User: How can a small protein grip a site made of an exposed strand edge and a leucine-rich helix, where backbone groups need hydrogen bonds and oily side chains need cover? The target is a DUF4365 domain-containing protein from Herbidospora solisilvae, and the design is an 86-residue minibinder.

Target: MLKDDGVHWRLSRDHYDALRDPHTYNRKILVVLLVPSRLGEWLEVSDEGMLLRRSAYWTCLEGGASTDTDSKTVVLPRERVFTVGQLLAILQRIGDGGAP

Starting binder: SISSLASALRRVRGTTATVTVRLRGRNFTFQIYILDSAEDEDGNPIYPFVIVITTSRSEEEEEEEEEEEEEEAELVKEAIAALAAQ

This is the structural model for those sequences.
Amino acid sequence: MLKDDGVHWRLSRDHYDALRDPHTYNRKILVVLLVPSRLGEWLEVSDEGMLLRRSAYWTCLEGGASTDTDSKTVVLPRERVFTVGQLLAILQRIGDGGAP
Amino acid sequence: SISSLASALRRVRGTTATVTVRLRGRNFTFQIYILDSAEDEDGNPIYPFVIVITTSRSEEEEEEEEEEEEEEAELVKEAIAALAAQ
């Protein structure tokens, strides 16, 4: 799932086709939240500080190529961490008439 | 079409949630669709969801919040966390 280039997620063809459609008025993003299975792994506390383990990643698939398979694996780039700053930047771009 | 997108996403399990945020005189409405979760190789849960964003400029523009971004950030984080817990 999480690899060096980002999060790899398999979408059904129907979901992929809905998300890749560039001709919708509504803009769409895919977000994947990664959470450790053990609660004790959610927060790492050390003499270096506090670290939340794992986070959410996002991508926009609008304009993606069609597929002839029953599913499509997409990559949420590692640099696209879903933070408040990123969400606000996405909203600003949409408000300016651009893509997310 | 917009109708086709909504129909495809409504076939998804889980509850849609609607949140409205004001930013620089624009209203952004989020519709959140929860997709089927999975586990990675180590058994860690993975929660995918789609955010559908609609924007409009209100004729009677509501106040633009000048304090804004950091407080909205916390609210968005809390909303996402609450949704993932469902």

Model: In the starting model, the binder's third strand pairs with the target's edge, while its other strands and second helix meet the target's helix. All structures and effects on binding here are computational judgments of a predicted interface, not measurements. Residues are the binder's unless assigned to the target, and each candidate is compared with the best design so far, the parent sequence.

User: What do P48V and T55P do? Pro48 rests on target Trp9, and Thr55 on target Ile94.

Model: The candidate ranks better and becomes the parent sequence. Val48 adds target Leu30 and Val32 to its contacts, while Pro55 keeps target Ile94 and gains packing and a backbone hydrogen bond with target Tyr25. Valine suits a strand and proline may steady its end, but their contributions cannot be separated.

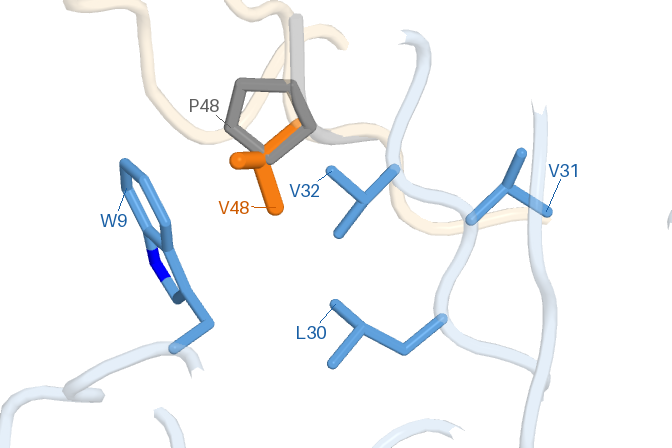
P48V beside target Trp9, Leu30, Val31 and Val32, with the old side chain gray, the new one orange and target residues blue. Each close-up shows one of several predicted models, with close polar atoms joined by dashes; some don't hold up in repeat predictions, and the text doesn't count them.

User: And N44G with I51L? Asn44 touches target Pro36 and hydrogen-bonds to target Ser37; Ile51 packs against target Ile29, Val31 and Phe82.

Model: Computed binding goes down. Gly44 loses those hydrogen bonds, and Leu51 keeps only its backbone pairing with target Ile29. Either loss could loosen the strand.

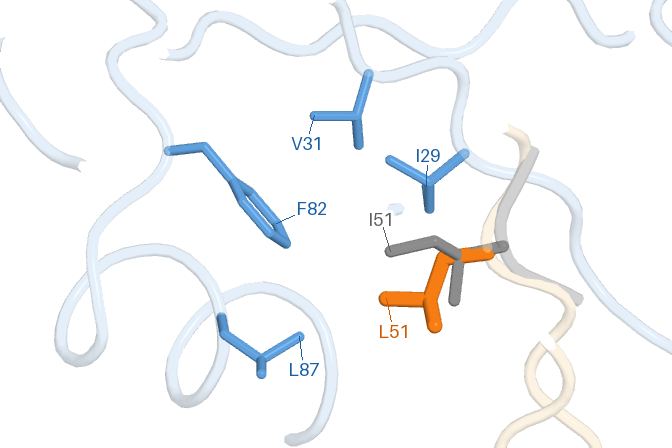
I51L among target Ile29, Val31, Phe82 and Leu87.

User: What about D42Q and E74R? Asp42 has no lasting target contact, and Glu74 lies against target Val84.

Model: The ranking is essentially unchanged, so the parent sequence stays. Gln42 remains free and Arg74 touches the same valine, suggesting that neither charge matters much.

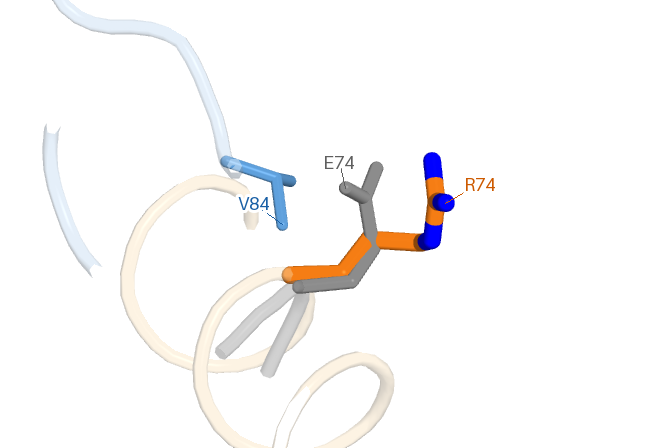
E74R beside target Val84.

User: Suppose I51L comes with V48A. Ile51 sits on target Ile29, Val31 and Phe82, and Val48 on target Trp9, Leu30 and Val32.

Model: That is computed to be unfavorable. Ala48 reaches only the tryptophan, and Leu51 packs only on the phenylalanine. Thinner nonpolar cover on both faces of the strand is a plausible cause.

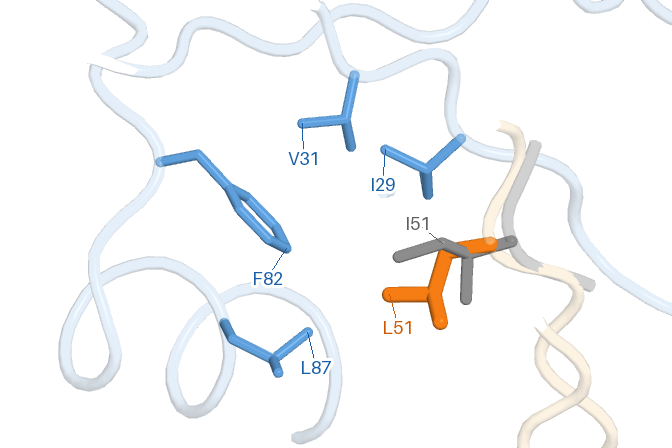
I51L with target Ile29, Val31, Phe82 and Leu87.

User: How do L23F, D36E and I53V fare? Leu23 touches target Leu91 and Gln92, Asp36 target Trp9, and Ile53 target Leu91 and Ile94.

Model: Computed binding holds level, and they are not kept. Phe23 adds target Leu88 and Glu36 hydrogen-bonds to target Trp9, but the shorter Val53 loses target Leu91. Gains and losses may cancel.

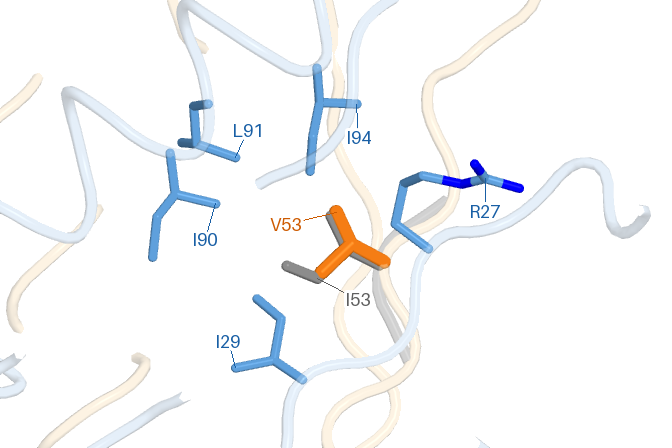
I53V near target Arg27, Ile29, Ile90, Leu91 and Ile94.

User: What of A8V, F28A and P45A? Ala8 grazes target His15, Phe28 covers target Leu91, Ile94 and Gly95, and Pro45 meets target Val35 and Ser37.

Model: This candidate is less likely to bind, by the model. Val8 makes no lasting contact, Ala28 retains only target Leu91, and Ala45 keeps just its backbone pairing. Removing both rings probably leaves nonpolar surface uncovered.

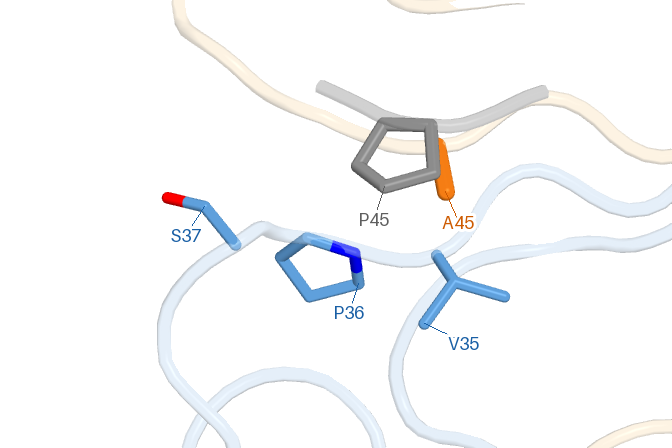
P45A beside target Val35, Pro36 and Ser37.

User: And L23E, F28I and D36E? Leu23 and Phe28 share target Leu91 on the helix, while Asp36 touches target Trp9.

Model: They are expected to reduce affinity. Glu23 and Ile28 each touch only target Leu91, though Glu36 again hydrogen-bonds to the tryptophan. The likely cost is at the oily helix face, which loses an aromatic ring and receives a charge.

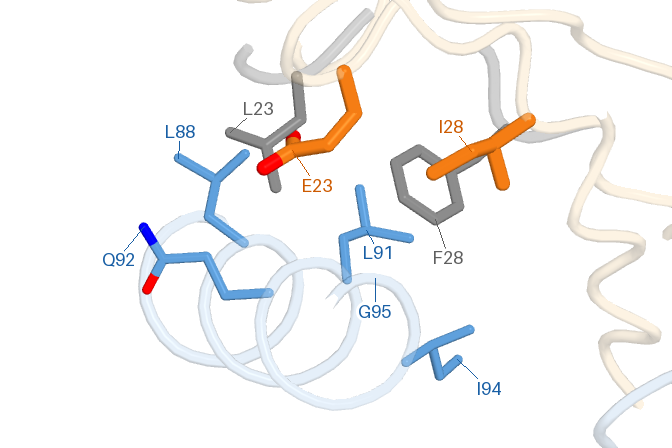
L23E and F28I facing target Leu88, Leu91, Gln92, Ile94 and Gly95.

User: What happens with I53R and K77T? Ile53 packs on target Leu91 and Ile94. Lys77, in the second helix, lies along target Phe82, Thr83 and Val84, hydrogen-bonding to the phenylalanine's backbone.

Model: Computed binding drops steeply. Arg53 keeps the old contacts but brings a charge among nonpolar groups, and neighboring Phe28 loses part of its packing. Thr77 leaves its patch for target Leu52. Both mutations may contribute.

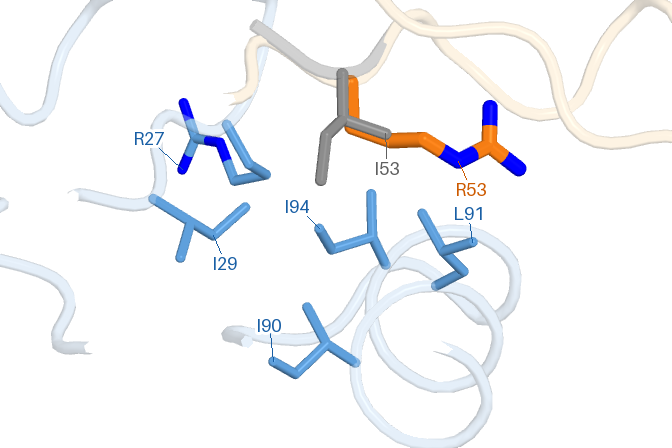
I53R among target Arg27, Ile29, Ile90, Leu91 and Ile94.

User: What about V21T, D36Y and D42Q? Val21 brushes target Leu91, Asp36 meets target Trp9, and Asp42 has no regular partner.

Model: The candidate ranks worse. Thr21 loses its light contact, Tyr36 still touches the tryptophan and Gln42 stays free. Phe30 slips off target Leu87, but these small differences give no clear explanation.

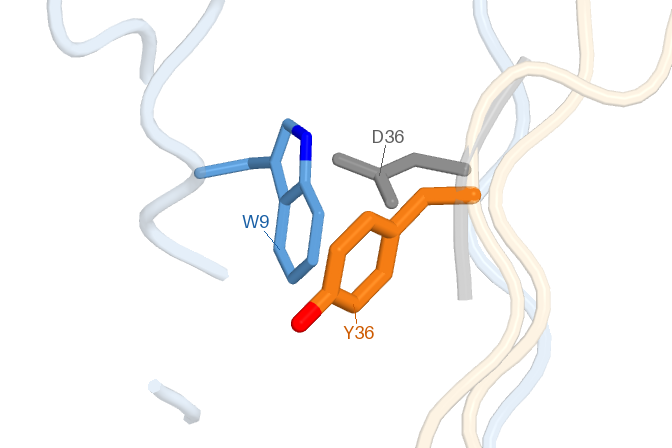
D36Y beside target Trp9.

User: And R26E with F28D? Arg26 hydrogen-bonds to the backbone of target Gly95, and Phe28 covers target Leu91, Ile94 and Gly95.

Model: The pair is computed to be strongly unfavorable. Neither new residue holds a target contact, and the binder shifts position. Carboxylates probably suit neither the nonpolar patch nor the carbonyls at the helix end.

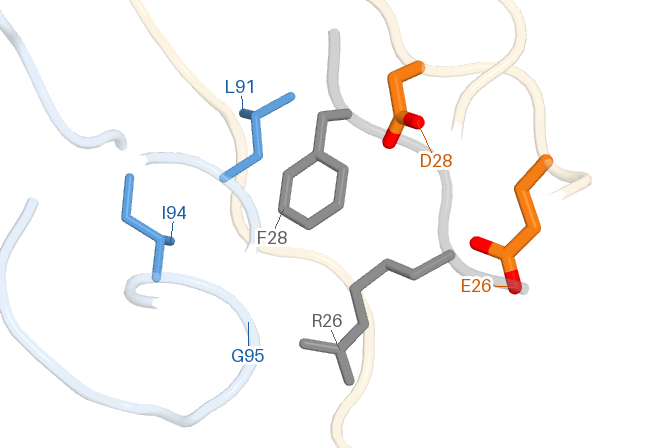
F28D and R26E near target Leu91, Ile94 and Gly95.

User: How about F28Y and E74R, where Phe28 lies on that helix patch and Glu74 on target Val84?

Model: The model sees no real difference, so the parent sequence stands. Tyr28 packs on target Leu91 and Ile94 and hydrogen-bonds to the leucine's backbone, while Arg74 only skims the valine. Retaining the ring seems to preserve the packing.

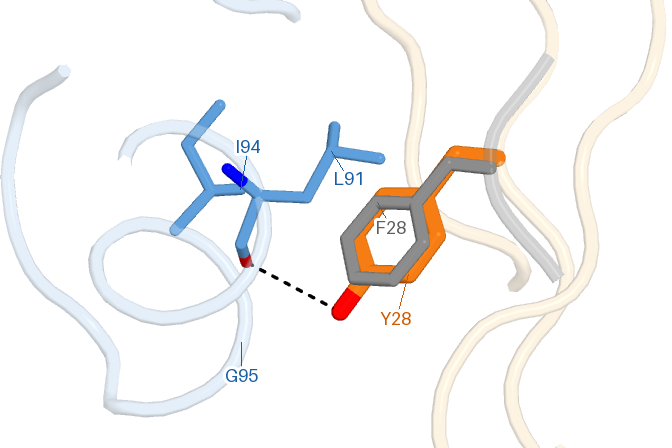
F28Y facing target Leu91, Ile94 and Gly95.

User: Suppose F28Y joins I51L and K77L. Phe28 covers the helix patch, while Ile51 and Lys77 both touch target Phe82.

Model: This is expected to enhance affinity, and all three enter the parent sequence. Tyr28 repeats its hydrogen bond, Leu51 now keeps target Ile29, Val31 and Phe82, and Leu77 packs on target Phe82 and Thr83. Replacing lysine may complete a nonpolar cluster that accommodates Leu51, although no candidate tests K77L alone.

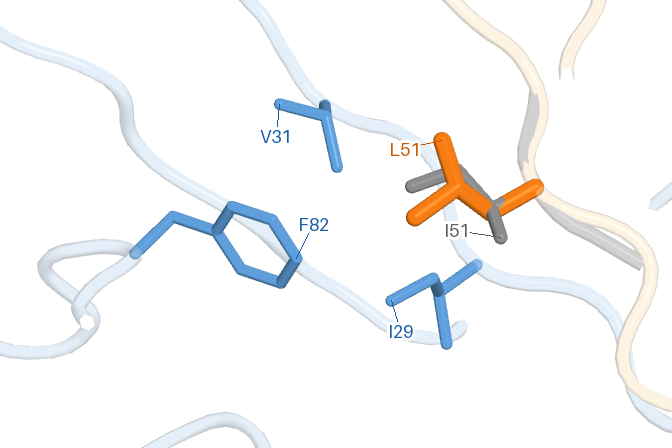
I51L against target Ile29, Val31 and Phe82.

User: What do V12T, F30H and I80L do? Val12 grazes target His15, Phe30 meets target Leu87 and Leu91, and Ile80 touches target Phe82.

Model: Computed binding barely moves, and they are set aside. Thr12 settles against the histidine, His30 retains only target Leu91, and Leu80 preserves its contact. These positions appear to allow some variation.

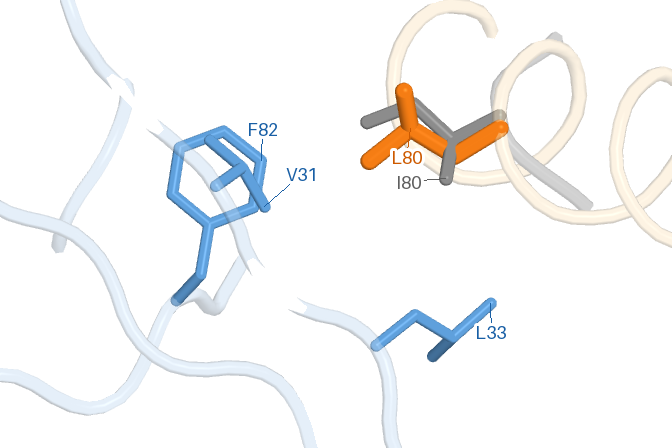
I80L near target Val31, Leu33 and Phe82.

User: And Y47S with V52S? On the pairing strand, Tyr47 covers target Leu33 and Val35, and Val52 meets target Asn26.

Model: The candidate ranks far worse. Ser47 keeps its backbone pairing but loses the packing, while Ser52 hydrogen-bonds to the asparagine. That bond probably cannot repay the lost nonpolar surface and serine's weaker preference for strands.

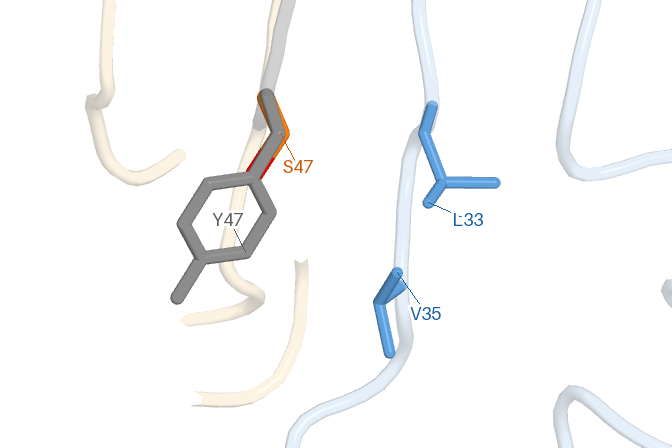
Y47S beside target Leu33 and Val35.

User: What about V52I, L77N and I80V? Val52 touches target Asn26, and Leu77 and Ile80 flank target Phe82.

Model: Binding becomes much less likely, by the model. Ile52 keeps its contact, but Asn77 and Val80 lose the target and the binder repositions. A polar residue and a shorter one plausibly break up the cluster around the phenylalanine.

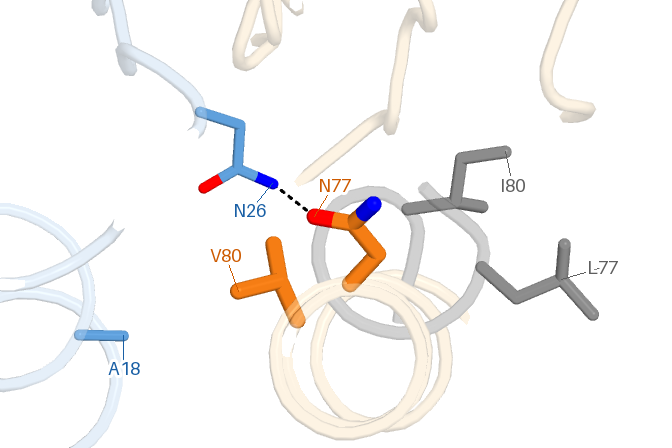
L77N and I80V with target Ala18 and Asn26, the old binder overlaid on the new pose.

User: How do F30L, P45E and E69D compare? Phe30 touches target Leu87 and Leu91, Pro45 target Val35, and Glu69 only skims target Leu88.

Model: They are computed to be neutral and are not adopted. Leu30 retains target Leu91, Glu45 keeps only its backbone pairing, and Asp69 rests on target Leu88. The rings at 30 and 45 appear dispensable here.

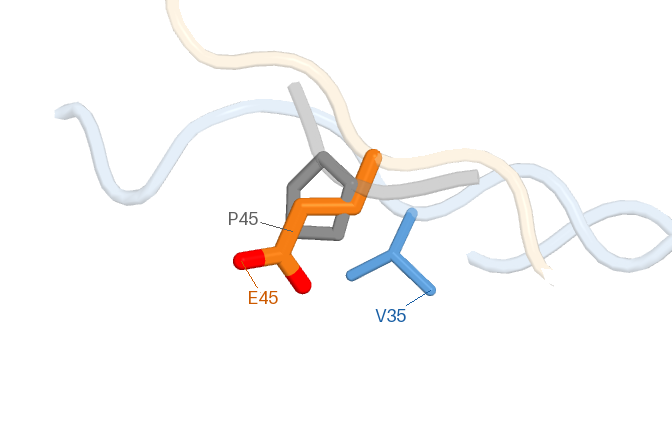
P45E beside target Val35.

User: And A8Y, Y28H and V52L? Ala8's backbone hydrogen-bonds to target His15, Tyr28 holds target Leu91 and Ile94, and Val52 meets target Asn26.

Model: Computed binding falls sharply. The binder shifts, Tyr8 has no lasting contact, His28 keeps only packing on target Leu91, and Leu52 makes glancing contacts. Extra bulk at 8 or 52, or poorer cover at 28, could be responsible.

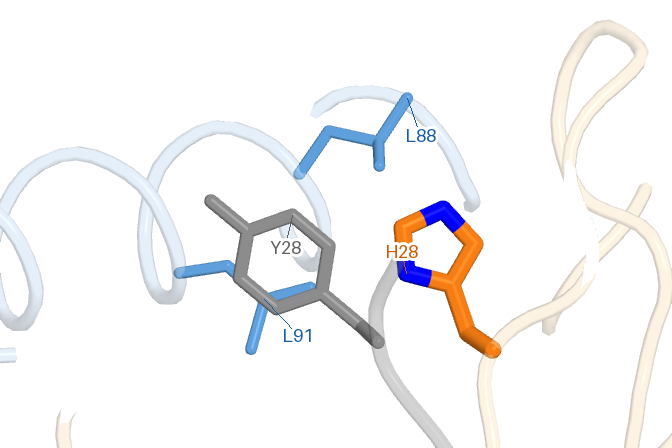
Y28H near target Leu88 and Leu91, the old binder overlaid on the new pose.

User: What of L35I and A81E? Leu35 lies on target His15, and Ala81 grazes target Arg54.

Model: The ranking stays about even, leaving the parent sequence in place. Ile35 keeps its contact and Glu81 forms a salt bridge with the arginine. Water may compete too well for that ion pair to help.

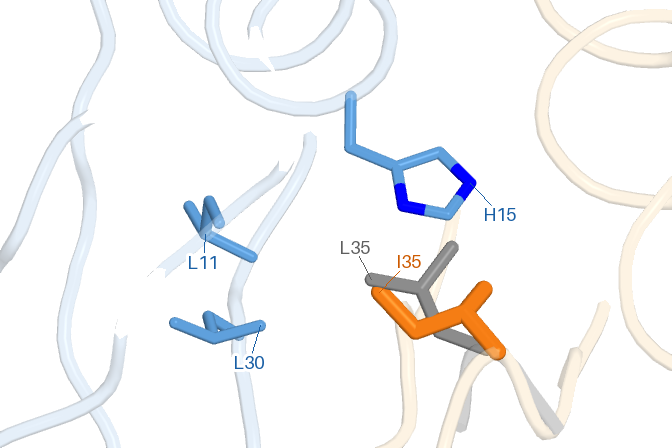
L35I near target Leu11, His15 and Leu30.

User: And F49R with V52T? Phe49 pairs with the backbone of target Val31 and packs on target Leu33; Val52 touches target Asn26.

Model: They are expected to reduce affinity greatly. Arg49 keeps the pairing but loses the leucine, while Thr52 retains its contact. A charge amid the strand's nonpolar face is a likely cause, though threonine may share the blame.

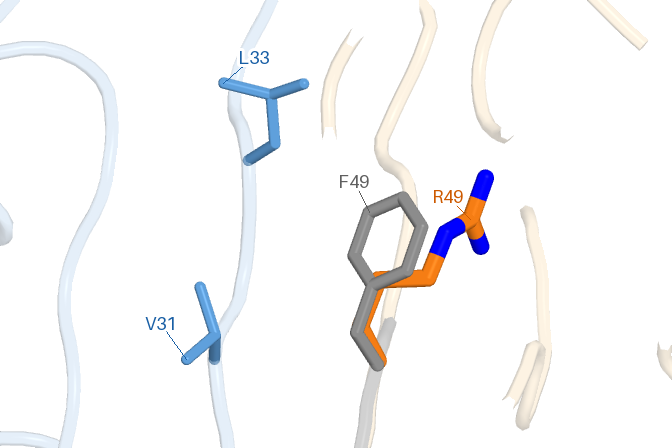
F49R beside target Val31 and Leu33.

User: Which design comes out best?

Model: The one carrying F28Y, P48V, I51L, T55P and K77L. It ranks far better than the start, with a confidently predicted interface.

Final binder: SISSLASALRRVRGTTATVTVRLRGRNYTFQIYILDSAEDEDGNPIYVFVLVITPSRSEEEEEEEEEEEEEEAELVLEAIAALAAQ

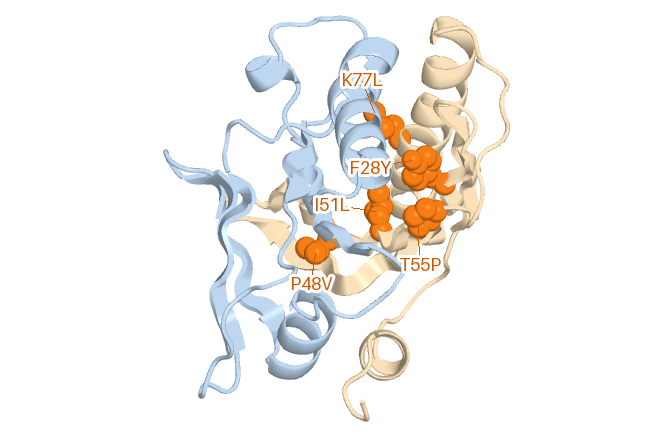
The final complex, with the target pale blue, the binder pale orange and side chains that differ from the start as orange spheres.

User: So what does this target want?

Model: The predictions favor a strand whose backbone at 45, 47, 49, 51 and 53 pairs with target Val35, Leu33, Val31, Ile29 and Arg27. It carries aromatics at 47 and 49, aliphatic side chains at 51 and 53, and valines at 48 and 52, with Asn44 and Pro55 hydrogen-bonding at its ends. Beside it, they favor phenylalanine or tyrosine at 28 over target Leu91 and Ile94, and leucine or isoleucine at 51, 77 and 80 around target Phe82.

They disfavor charges at 28, 49 and 53, small side chains at 28, 47 and 48, and short polar ones at 77. Every candidate replacing Val52 ranks far worse, though these mutations all come in combinations, so single-position lessons remain inferences. Added polar contacts at the rim bring no clear predicted gain, and the better candidates keep the nonpolar patches covered.